The binding site on this EthD domain-containing protein posed a problem of mixed chemistry. Greasy side chains, which favor burial, lay close to arginines, aspartates and backbone groups, which give up water at a cost unless they find new polar partners. A 64-residue minibinder had to accommodate both. All structures and binding outcomes described here were estimated by computation, and none was measured.

Target sequence: MVDAAPADVLLAWFTWPAEGQPAPDLPALAAAGVHAVYRAVDGSDARAYARPGADAQAIAQLLPGAVLLRLQSLMQRDGASAEADAPFHYVVATDVVPEHEADFNAWYETEHAPGLAAVPGTVHAARYRSSDAERGSLPRYHACYDLQSPDGLTSAPWLAVRATDWSSRVRPQFRNTHRTMYRRVAGLRSTS

Starting binder sequence: MKYEYEIERGEYGWVLKIKREGDKEWRSYYKLFPANFDKLTEEEFEKLKEKFVKKAIKDIELFN

Computed backbone of the complex, before any changes:
């Protein structure tokens, strides 16, 4: 266990309430330390991110059933479009075959995340590792990209980064993978 | 059919284990339970499983 760093986050990974149930209480979540809420563009998968010192118990009460994960920051990098607004948040959450984990981390840190950050339309790239005590069967690593548009994923520069020889060696070693495009939920963004 | 797969219930969602015919190693994917999980009809449940499998196949074919 490691003391929280400024770039670490507390993630509440949850299911957006069904139609007919109360929507998440965004003002209360903000008061508890949540600074961003995202909902999958194609479903009810949802994420709330809070500062690392946020009140996890309060967040859990506000989001019943959420899994609370302390995410250690491995990388934070402004993207080619860093001054733009980022209504989309793309996450690749995954485990990796243990014997390839060092190569996986080297690839993400030196080639892959920097390459994707450099694609026009990427506002920010971040990598995280979950606290093992809390994740259970959920993926250990989270690669997050703040994007101007989901269309960036099919752009030629994005696809070129994914097509390298190194990518071709590493990506088959992913396990327990969850890739999701999220849209930012309006009405939460507050000044710090 | 050119893919073998199994879907298991995990703690917070489904785990899909899937292998393309001819590949040596299994891949796996995770999908969180939807909000209405406890109220799904059999047909809705099967459609969600089909979507999950299709997404995984697309991922394997696009990304090797």
């Amino acid at each position: 266990m490691v003391d929280a760093a400024p770039a670490d986050v507390l993630l509440a990974w949850f299911t957006w309430p069904a139609e007919g149930q109360p929507a998440p209480d965004l003002p209360a979540l903000a008061a508890a330390g949540v600074h961003a809420v995202y909902r999958a563009v194609d479903g009810s998968d949802a994420r709330a991110y809070a500062r690392p010192g946020a009140d996890a118990q309060a967040i859990a009460q506000l989001l019943p059933g959420a899994v609370l994960l302390r995410l250690q920051s491995l990388m934070q990098r402004d993207g080619a479009s860093a001054e733009a607004d980022a209504p989309f948040h793309y996450v690749v959450a995954t485990d990796v075959v243990p014997e390839h984990e060092a190569d996986f981390n080297a690839w993400y840190e030196t080639e892959h995340a920097p390459g994707l950050a450099a694609v026009p339309g990427t506002v920010h790239a971040a990598r995280y590792r979950s606290s093992d005590a809390e994740r259970g069967s959920l993926p250990r690593y989270h690669a997050c990209y703040d994007l101007q548009s989901p269309d960036g994923l099919t752009s030629a520069p994005w696809l070129a980064v994914r097509a390298t020889d190194w990518s071709s060696r590493v990506r088959p070693q992913f396990r327990n993978t969850h890739r999701t495009m999220y849209r930012r939920v309006a009405g939460l963004r507050s000044t710090s | 059919m050119k893919y073998e797969y199994e879907i298991e219930r995990g703690e917070y969602g489904w785990v899909l284990k899937i292998k393309r015919e001819g590949d040596k190693e299994w891949r796996s994917y995770y999908k969180l339970f939807p909000a209405n999980f406890d109220k799904l009809t059999e047909e809705e449940f099967e459609k969600l499983k089909e979507k999950f499998v299709k997404k995984a196949i697309k991922d394997i074919e696009l990304f090797n």

In the starting model, the binder's third strand paired with the target's backbone around N176 to H178, while its helix lay against target R162, R171 and R179. Each variant was made from the best design so far, called the reference, and compared with it. Substitutions always refer to the binder.

## Variant 1: E25T/K55V

Binder E25, in a loop, formed a salt bridge with target R175, and helix residue K55 hydrogen-bonded to the backbone of target R179. The substitutions were expected to weaken the complex. T25 only grazed R175, and V55 made no lasting contact. Short, uncharged side chains probably could not replace these polar links, and the starting design remained the reference.

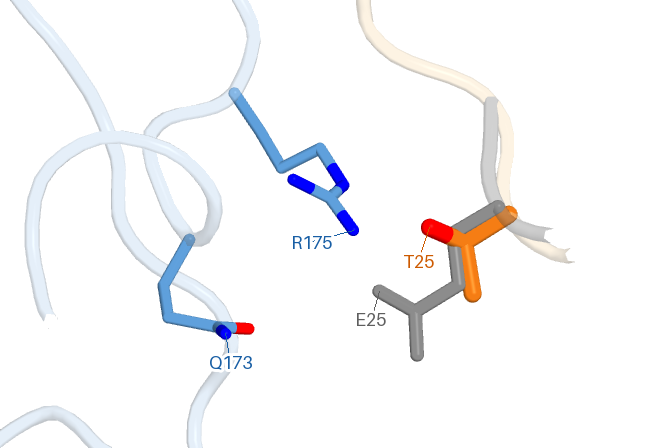
E25T is shown with target Q173 and R175, with the old side chain gray, the new one orange and target residues blue. The close-ups each come from a single predicted structure, whose polar contacts are dashed; some don't hold up in repeat predictions, and the text doesn't count them.

## Variant 2: K55Q/D59E

This variant changed K55 along with D59, its neighbor one helical turn away, which formed a salt bridge with target R179. The result was a predicted loss of affinity. E59 kept the bridge, but Q55 disengaged, and binder R27 left target P172. Retaining the acid was not enough, perhaps because glutamine could not stand in for lysine.

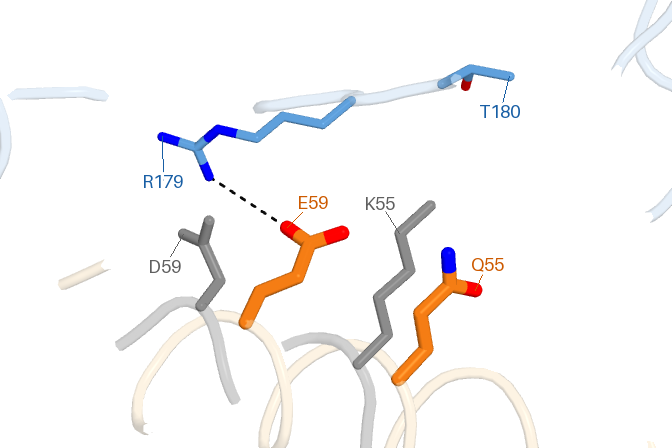
K55Q and D59E are shown with target R179 and T180.

## Variant 3: S28T/Y30F

Both positions lay in the pairing strand. Binder S28 made backbone hydrogen bonds with target N176 and T177, while Y30 bonded to T177 and H178 and rested against L138 and N176. With these substitutions the binder was predicted to bind better, and the variant became the reference.

The strand bonds persisted, and F30 additionally reached target W13 and P139. Binder L32 gained target F14, and K51 and K55 engaged target D42, although R27 and A35 lost contacts. Removing the hydroxyl may have let the ring settle into a nonpolar patch, while β-branched threonine favors strand geometry. Their contributions could not be separated.

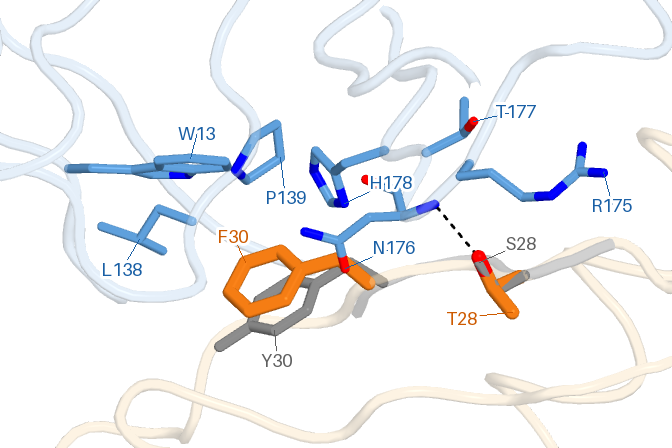
S28T and Y30F are shown with target W13, L138, P139 and R175 to H178.

## Variant 4: W26F/F30M

In the new reference, loop residue W26 only brushed target R175, while F30 lay against target W13, L138, P139 and N176. The substitutions were expected to leave binding about unchanged, and they were not retained. F26 made a backbone hydrogen bond to R175. M30 gave up W13 and L138 but kept P139 and N176 and leaned on H178. A long, flexible hydrophobe could apparently replace the ring, though gains elsewhere may have offset a cost.

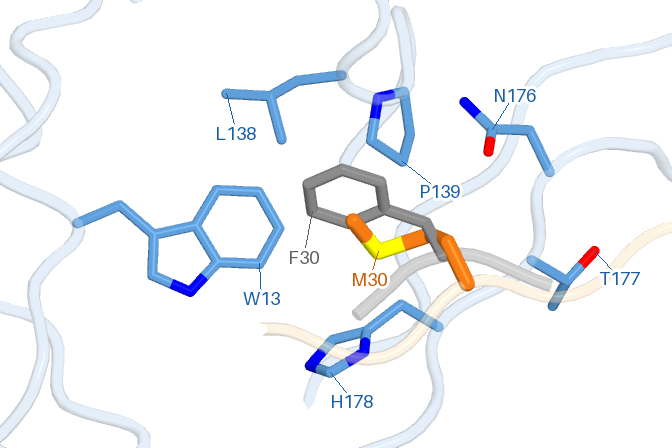
F30M is shown with target W13, L138, P139 and N176 to H178.

## Variant 5: E11K/F30H

Binder E11 sat in a loop at the fringe of target S137, and F30 occupied the patch by target W13 and P139. The prediction was a large loss of affinity. K11 found no stable partner. H30 kept the backbone bonds but lost W13 and P139, suggesting that a smaller, polar ring suited this surface poorly. The charge reversal at position 11 may also have mattered.

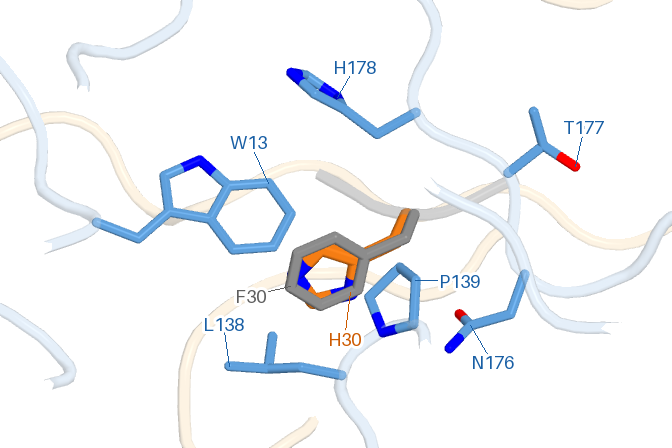
F30H is shown with target W13, L138, P139 and N176 to H178.

## Variant 6: K51R/L62M

On the binder's helix, K51 hydrogen-bonded to the backbone of target D42, and L62 made glancing contact with target R162. With both replaced, the binder was predicted to bind about as well as before. R51 lost the bond to D42, while M62 gained a backbone bond to R162. These changes may have cancelled, or each may have mattered little. The reference stood.

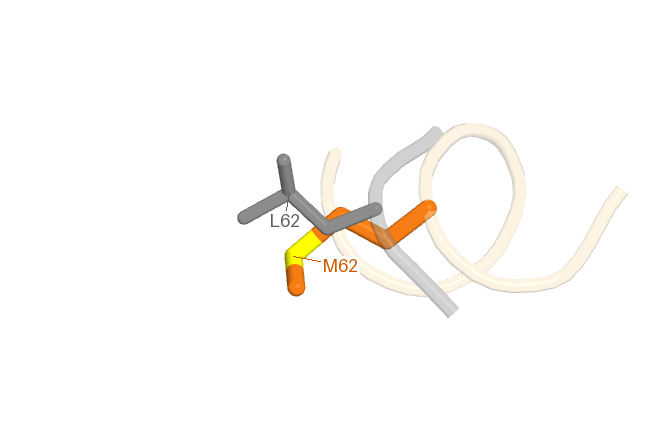
L62M is shown with no target residue close enough to be drawn.

## Variant 7: T28E/F30V

Binder T28 paired with target N176 and T177, and F30 extended from the same strand toward target W13, L138 and P139. The substitutions were expected to weaken the complex greatly. E28 lay against target R175 without forming a salt bridge and lost a hydrogen bond to the N176 backbone. V30 no longer reached W13, L138 or P139. Strand pairing survived, so it was apparently insufficient alone, and valine was probably too short despite being hydrophobic.

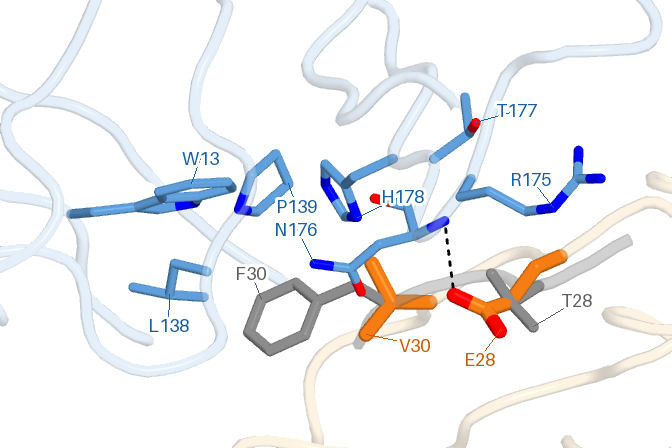
T28E and F30V are shown with target W13, L138, P139 and R175 to H178.

## Variant 8: P34S/D59Q

Loop residue P34 scarcely met target T15, whereas D59 held the salt bridge to target R179. Predicted affinity fell sharply. S34 remained marginal, and Q59 lay against R179 and hydrogen-bonded to its backbone. A neutral amide probably could not replace the charge pairing, although removing proline may also have loosened the loop.

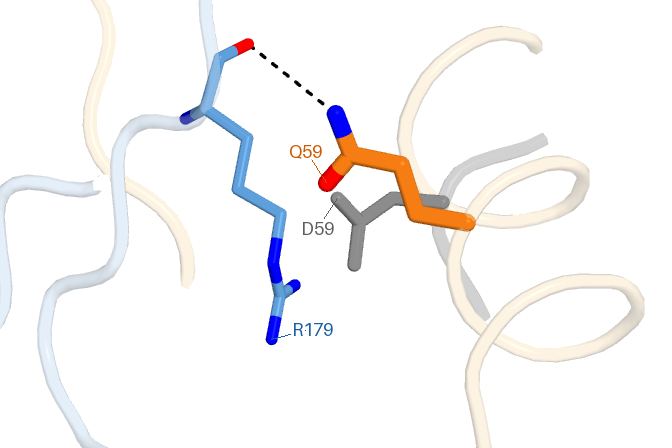
D59Q is shown with target R179.

## Variant 9: Y12T/D59N

Binder Y12 rested its ring on target V67 and L138 from a loop, and D59 paired with target R179. With these substitutions the binder was predicted to bind worse. T12 kept V67 but lost L138, and N59 made a hydrogen bond to R179 in place of the salt bridge. Asparagine is nearly the same shape as aspartate, so the missing charge was a likely cause, together with the reduced bulk at position 12.

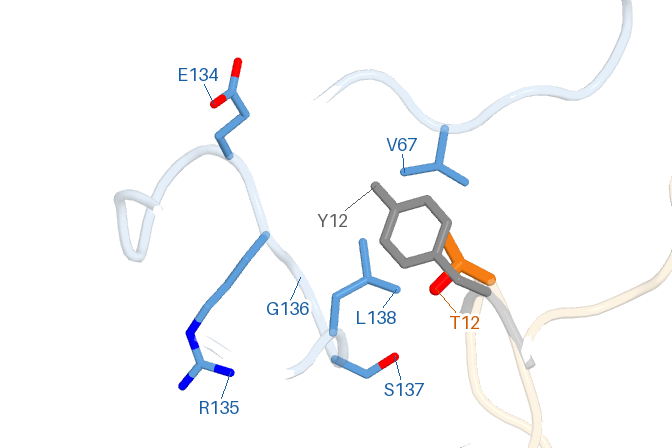
Y12T is shown with target V67 and E134 to L138.

## Variant 10: V15I/L32E

Binder V15, in the second strand, lay at the edge of target N176, while L32, in the third, sat against target W13 and F14. The substitutions were expected to weaken the complex severely. No reliable bound arrangement emerged, so new contacts could not be assigned. A carboxylate beside aromatic side chains, and near target D45, may have been costly, but an effect of the larger isoleucine could not be excluded.

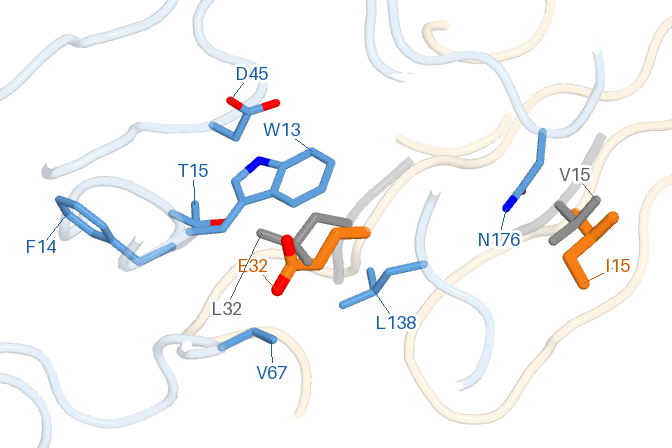
V15I and L32E, with the variant laid onto the earlier design's pose, are shown with target W13, F14, T15, D45, V67, L138 and N176.

## Variant 11: T28V/F30P

Binder T28 and F30 supplied the backbone hydrogen bonds to target N176, T177 and H178. Here the prediction was a large drop in affinity, and the binder could not be placed on the target with confidence. Proline lacks an amide hydrogen and distorts strands, so it probably disrupted the pairing as well as removing the aromatic ring. Valine also removed the hydroxyl at position 28.

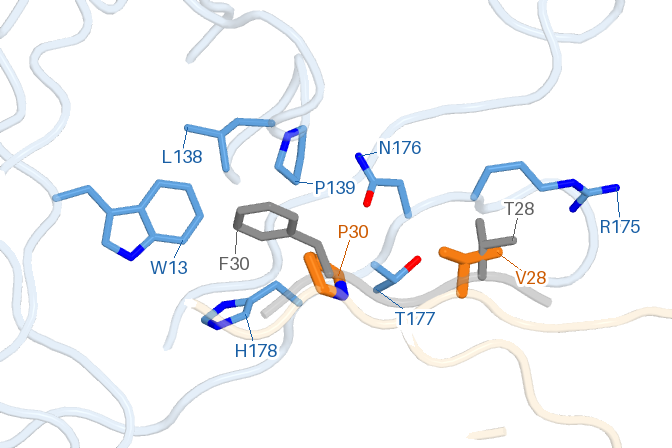
T28V and F30P are shown with target W13, L138, P139 and R175 to H178.

## Variant 12: E25Q/F30H

Binder E25 bridged to target R175, and F30 covered the patch around target W13 and P139. With both replaced, the binder was predicted to bind far worse. Q25 only skimmed target P172 and R175, and H30 again lost W13 and P139. Histidine had now fared badly with different accompanying substitutions, strengthening the inference that position 30 needed a nonpolar side chain.

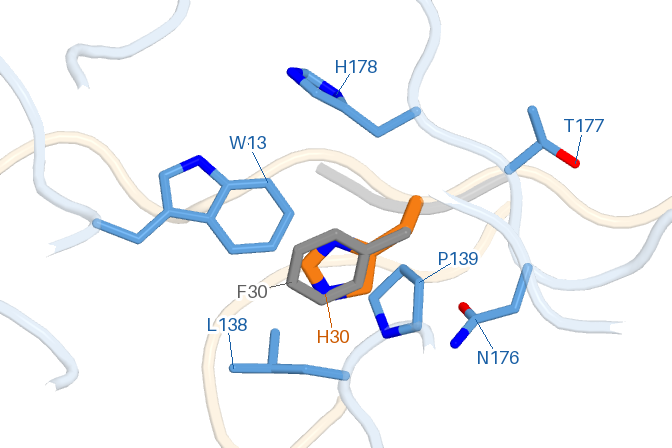
F30H is shown with target W13, L138, P139 and N176 to H178.

## Variant 13: Y29H/F33Y

Strand residue Y29 leaned on target T177, and loop residue F33 made a backbone hydrogen bond to target T15. The substitutions were expected to weaken the complex. Y33 kept its bond, but H29 made only faint contact with target N176 and T177, and binder K55 lost its links to target D42 and T180. The smaller ring may have supported the strand interface less well.

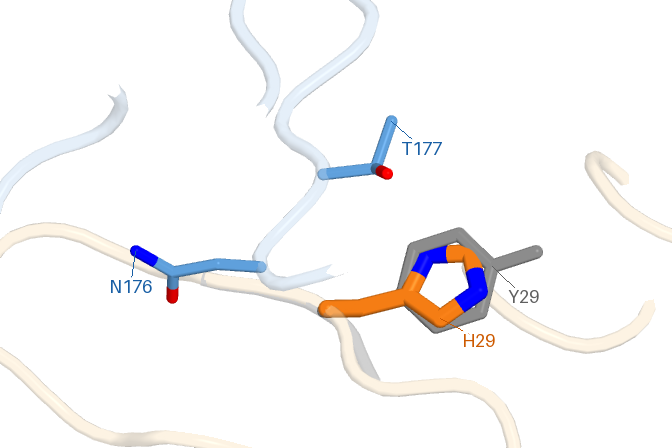
Y29H is shown with target N176 and T177.

## Variant 14: Y12F/K55L

Binder Y12 lay against target V67 and L138. In the reference, K55 formed a salt bridge with target D42 and a hydrogen bond with T180. Predicted affinity dropped steeply. F12 preserved the ring's contacts, whereas L55 had no consistent partner, and binder K51 also let go of D42. Loss of the lysine was the likelier cause, in line with the earlier valine and glutamine variants, though the tyrosine hydroxyl may have contributed.

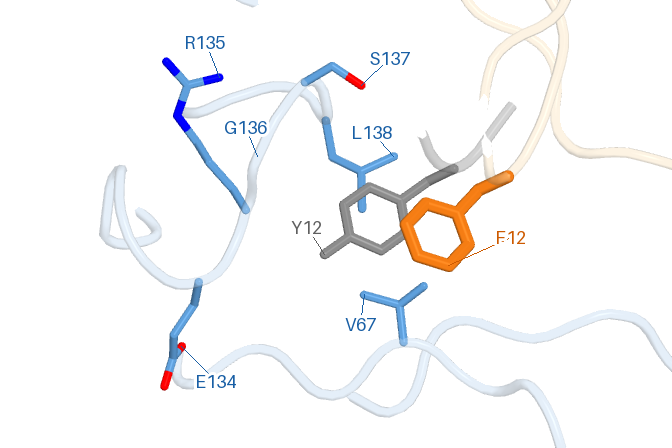
Y12F is shown with target V67 and E134 to L138.

## Variant 15: E11Q/D59G

Binder E11 made slight contact with target S137, and D59 was paired with target R179. With these substitutions the binder was predicted to bind much worse. Q11 gained a backbone hydrogen bond to S137, but G59 lost hold of the target. Glycine removed the charge and may have destabilized the helix, which the new bond apparently could not offset.

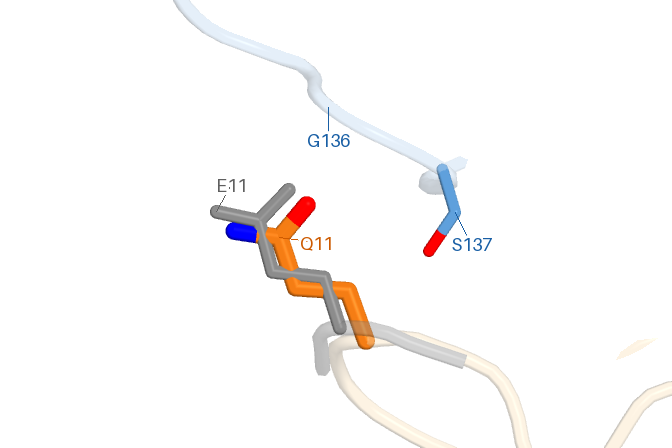
E11Q is shown with target G136 and S137.

## Variant 16: L32K/F63Y

Binder L32 contacted target W13 and F14. At the end of the helix, F63 lay against target R162 and R179 and made backbone bonds to R162 and R171. The substitutions were expected to leave binding essentially unchanged, and the reference was kept.

K32 retained W13 and F14 and hydrogen-bonded to target T15, while Y63 rested on R162 and R171. Lysine's long hydrocarbon stem could probably mimic leucine while its charged tip reached a polar partner. Binder K51 and K55 lost their links to D42, so those particular bonds seemed replaceable.

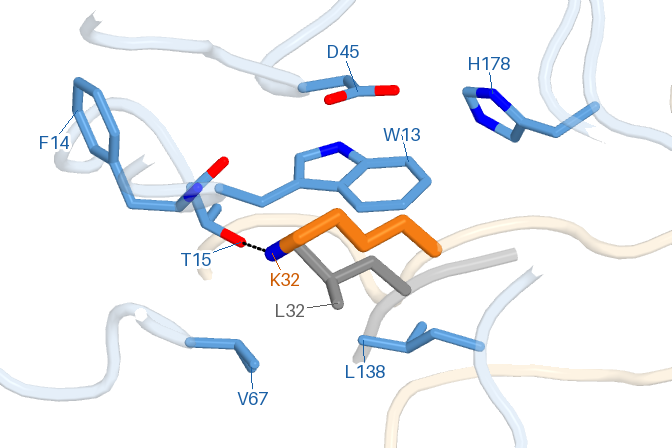
L32K is shown with target W13, F14, T15, D45, V67, L138 and H178.

## Variant 17: G10K/N64Y

Loop residue G10 had no regular contact with the target, and the terminal N64 only grazed target R171. The outcome was a predicted gain in affinity, and the variant became the reference.

K10 lay against target S137. Y64 rested on target R171 and P172 and hydrogen-bonded to the R171 backbone, while binder L62 and F63 gained contacts with R162 and R171, respectively. Aromatic rings sit well against arginine and proline, so tyrosine may have anchored the helix end, but either substitution could have supplied the gain.

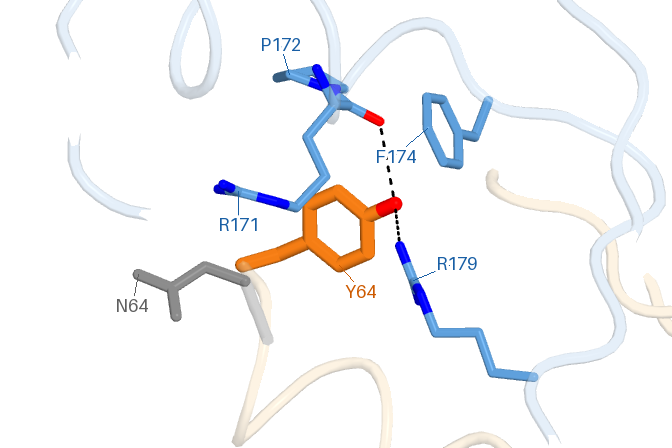
N64Y is shown with target R171, P172, F174 and R179.

## What the target favored

The best design carried G10K/S28T/Y30F/N64Y. Its interface was modelled with confidence, and it was predicted to bind far better than the starting design.

Final binder sequence: MKYEYEIERKEYGWVLKIKREGDKEWRTYFKLFPANFDKLTEEEFEKLKEKFVKKAIKDIELFY

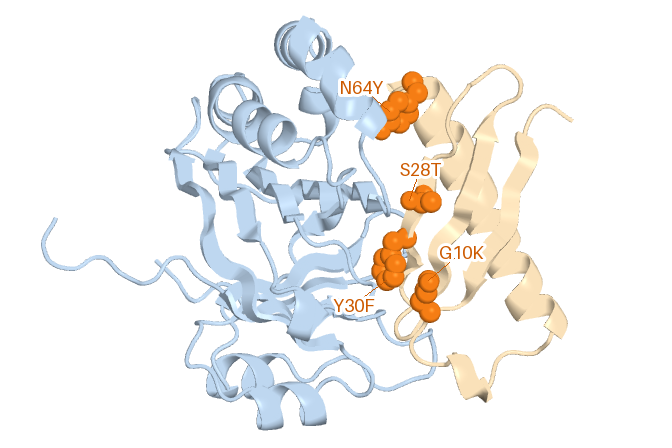
The whole final complex is shown with the target pale blue, the binder pale orange and the side chains that differ from the start as orange spheres.

Because substitutions came in pairs, the preferences at single positions remain inferences. The predictions favored an intact binder strand paired with target N176 to H178, with threonine at 28, tyrosine at 29 and a large nonpolar side chain at 30. Phenylalanine there reached target W13, L138 and P139, and methionine appeared tolerable. Position 32 accepted leucine or lysine against target W13 and F14, and tyrosine at 12 covered target V67 and L138.

Around this core, the predictions favored complementary charges: binder E25 for target R175, D59 for R179, and K55 near D42 and T180. They also favored aromatic residues at 63 and 64 beside target R162, R171 and P172, with lysine at 10 against target S137. The changes to avoid, on the same computed evidence, were histidine, valine or proline at 30, glutamate at 32, smaller side chains at 12 or 29, and removal of the charge at 25, 55 or 59.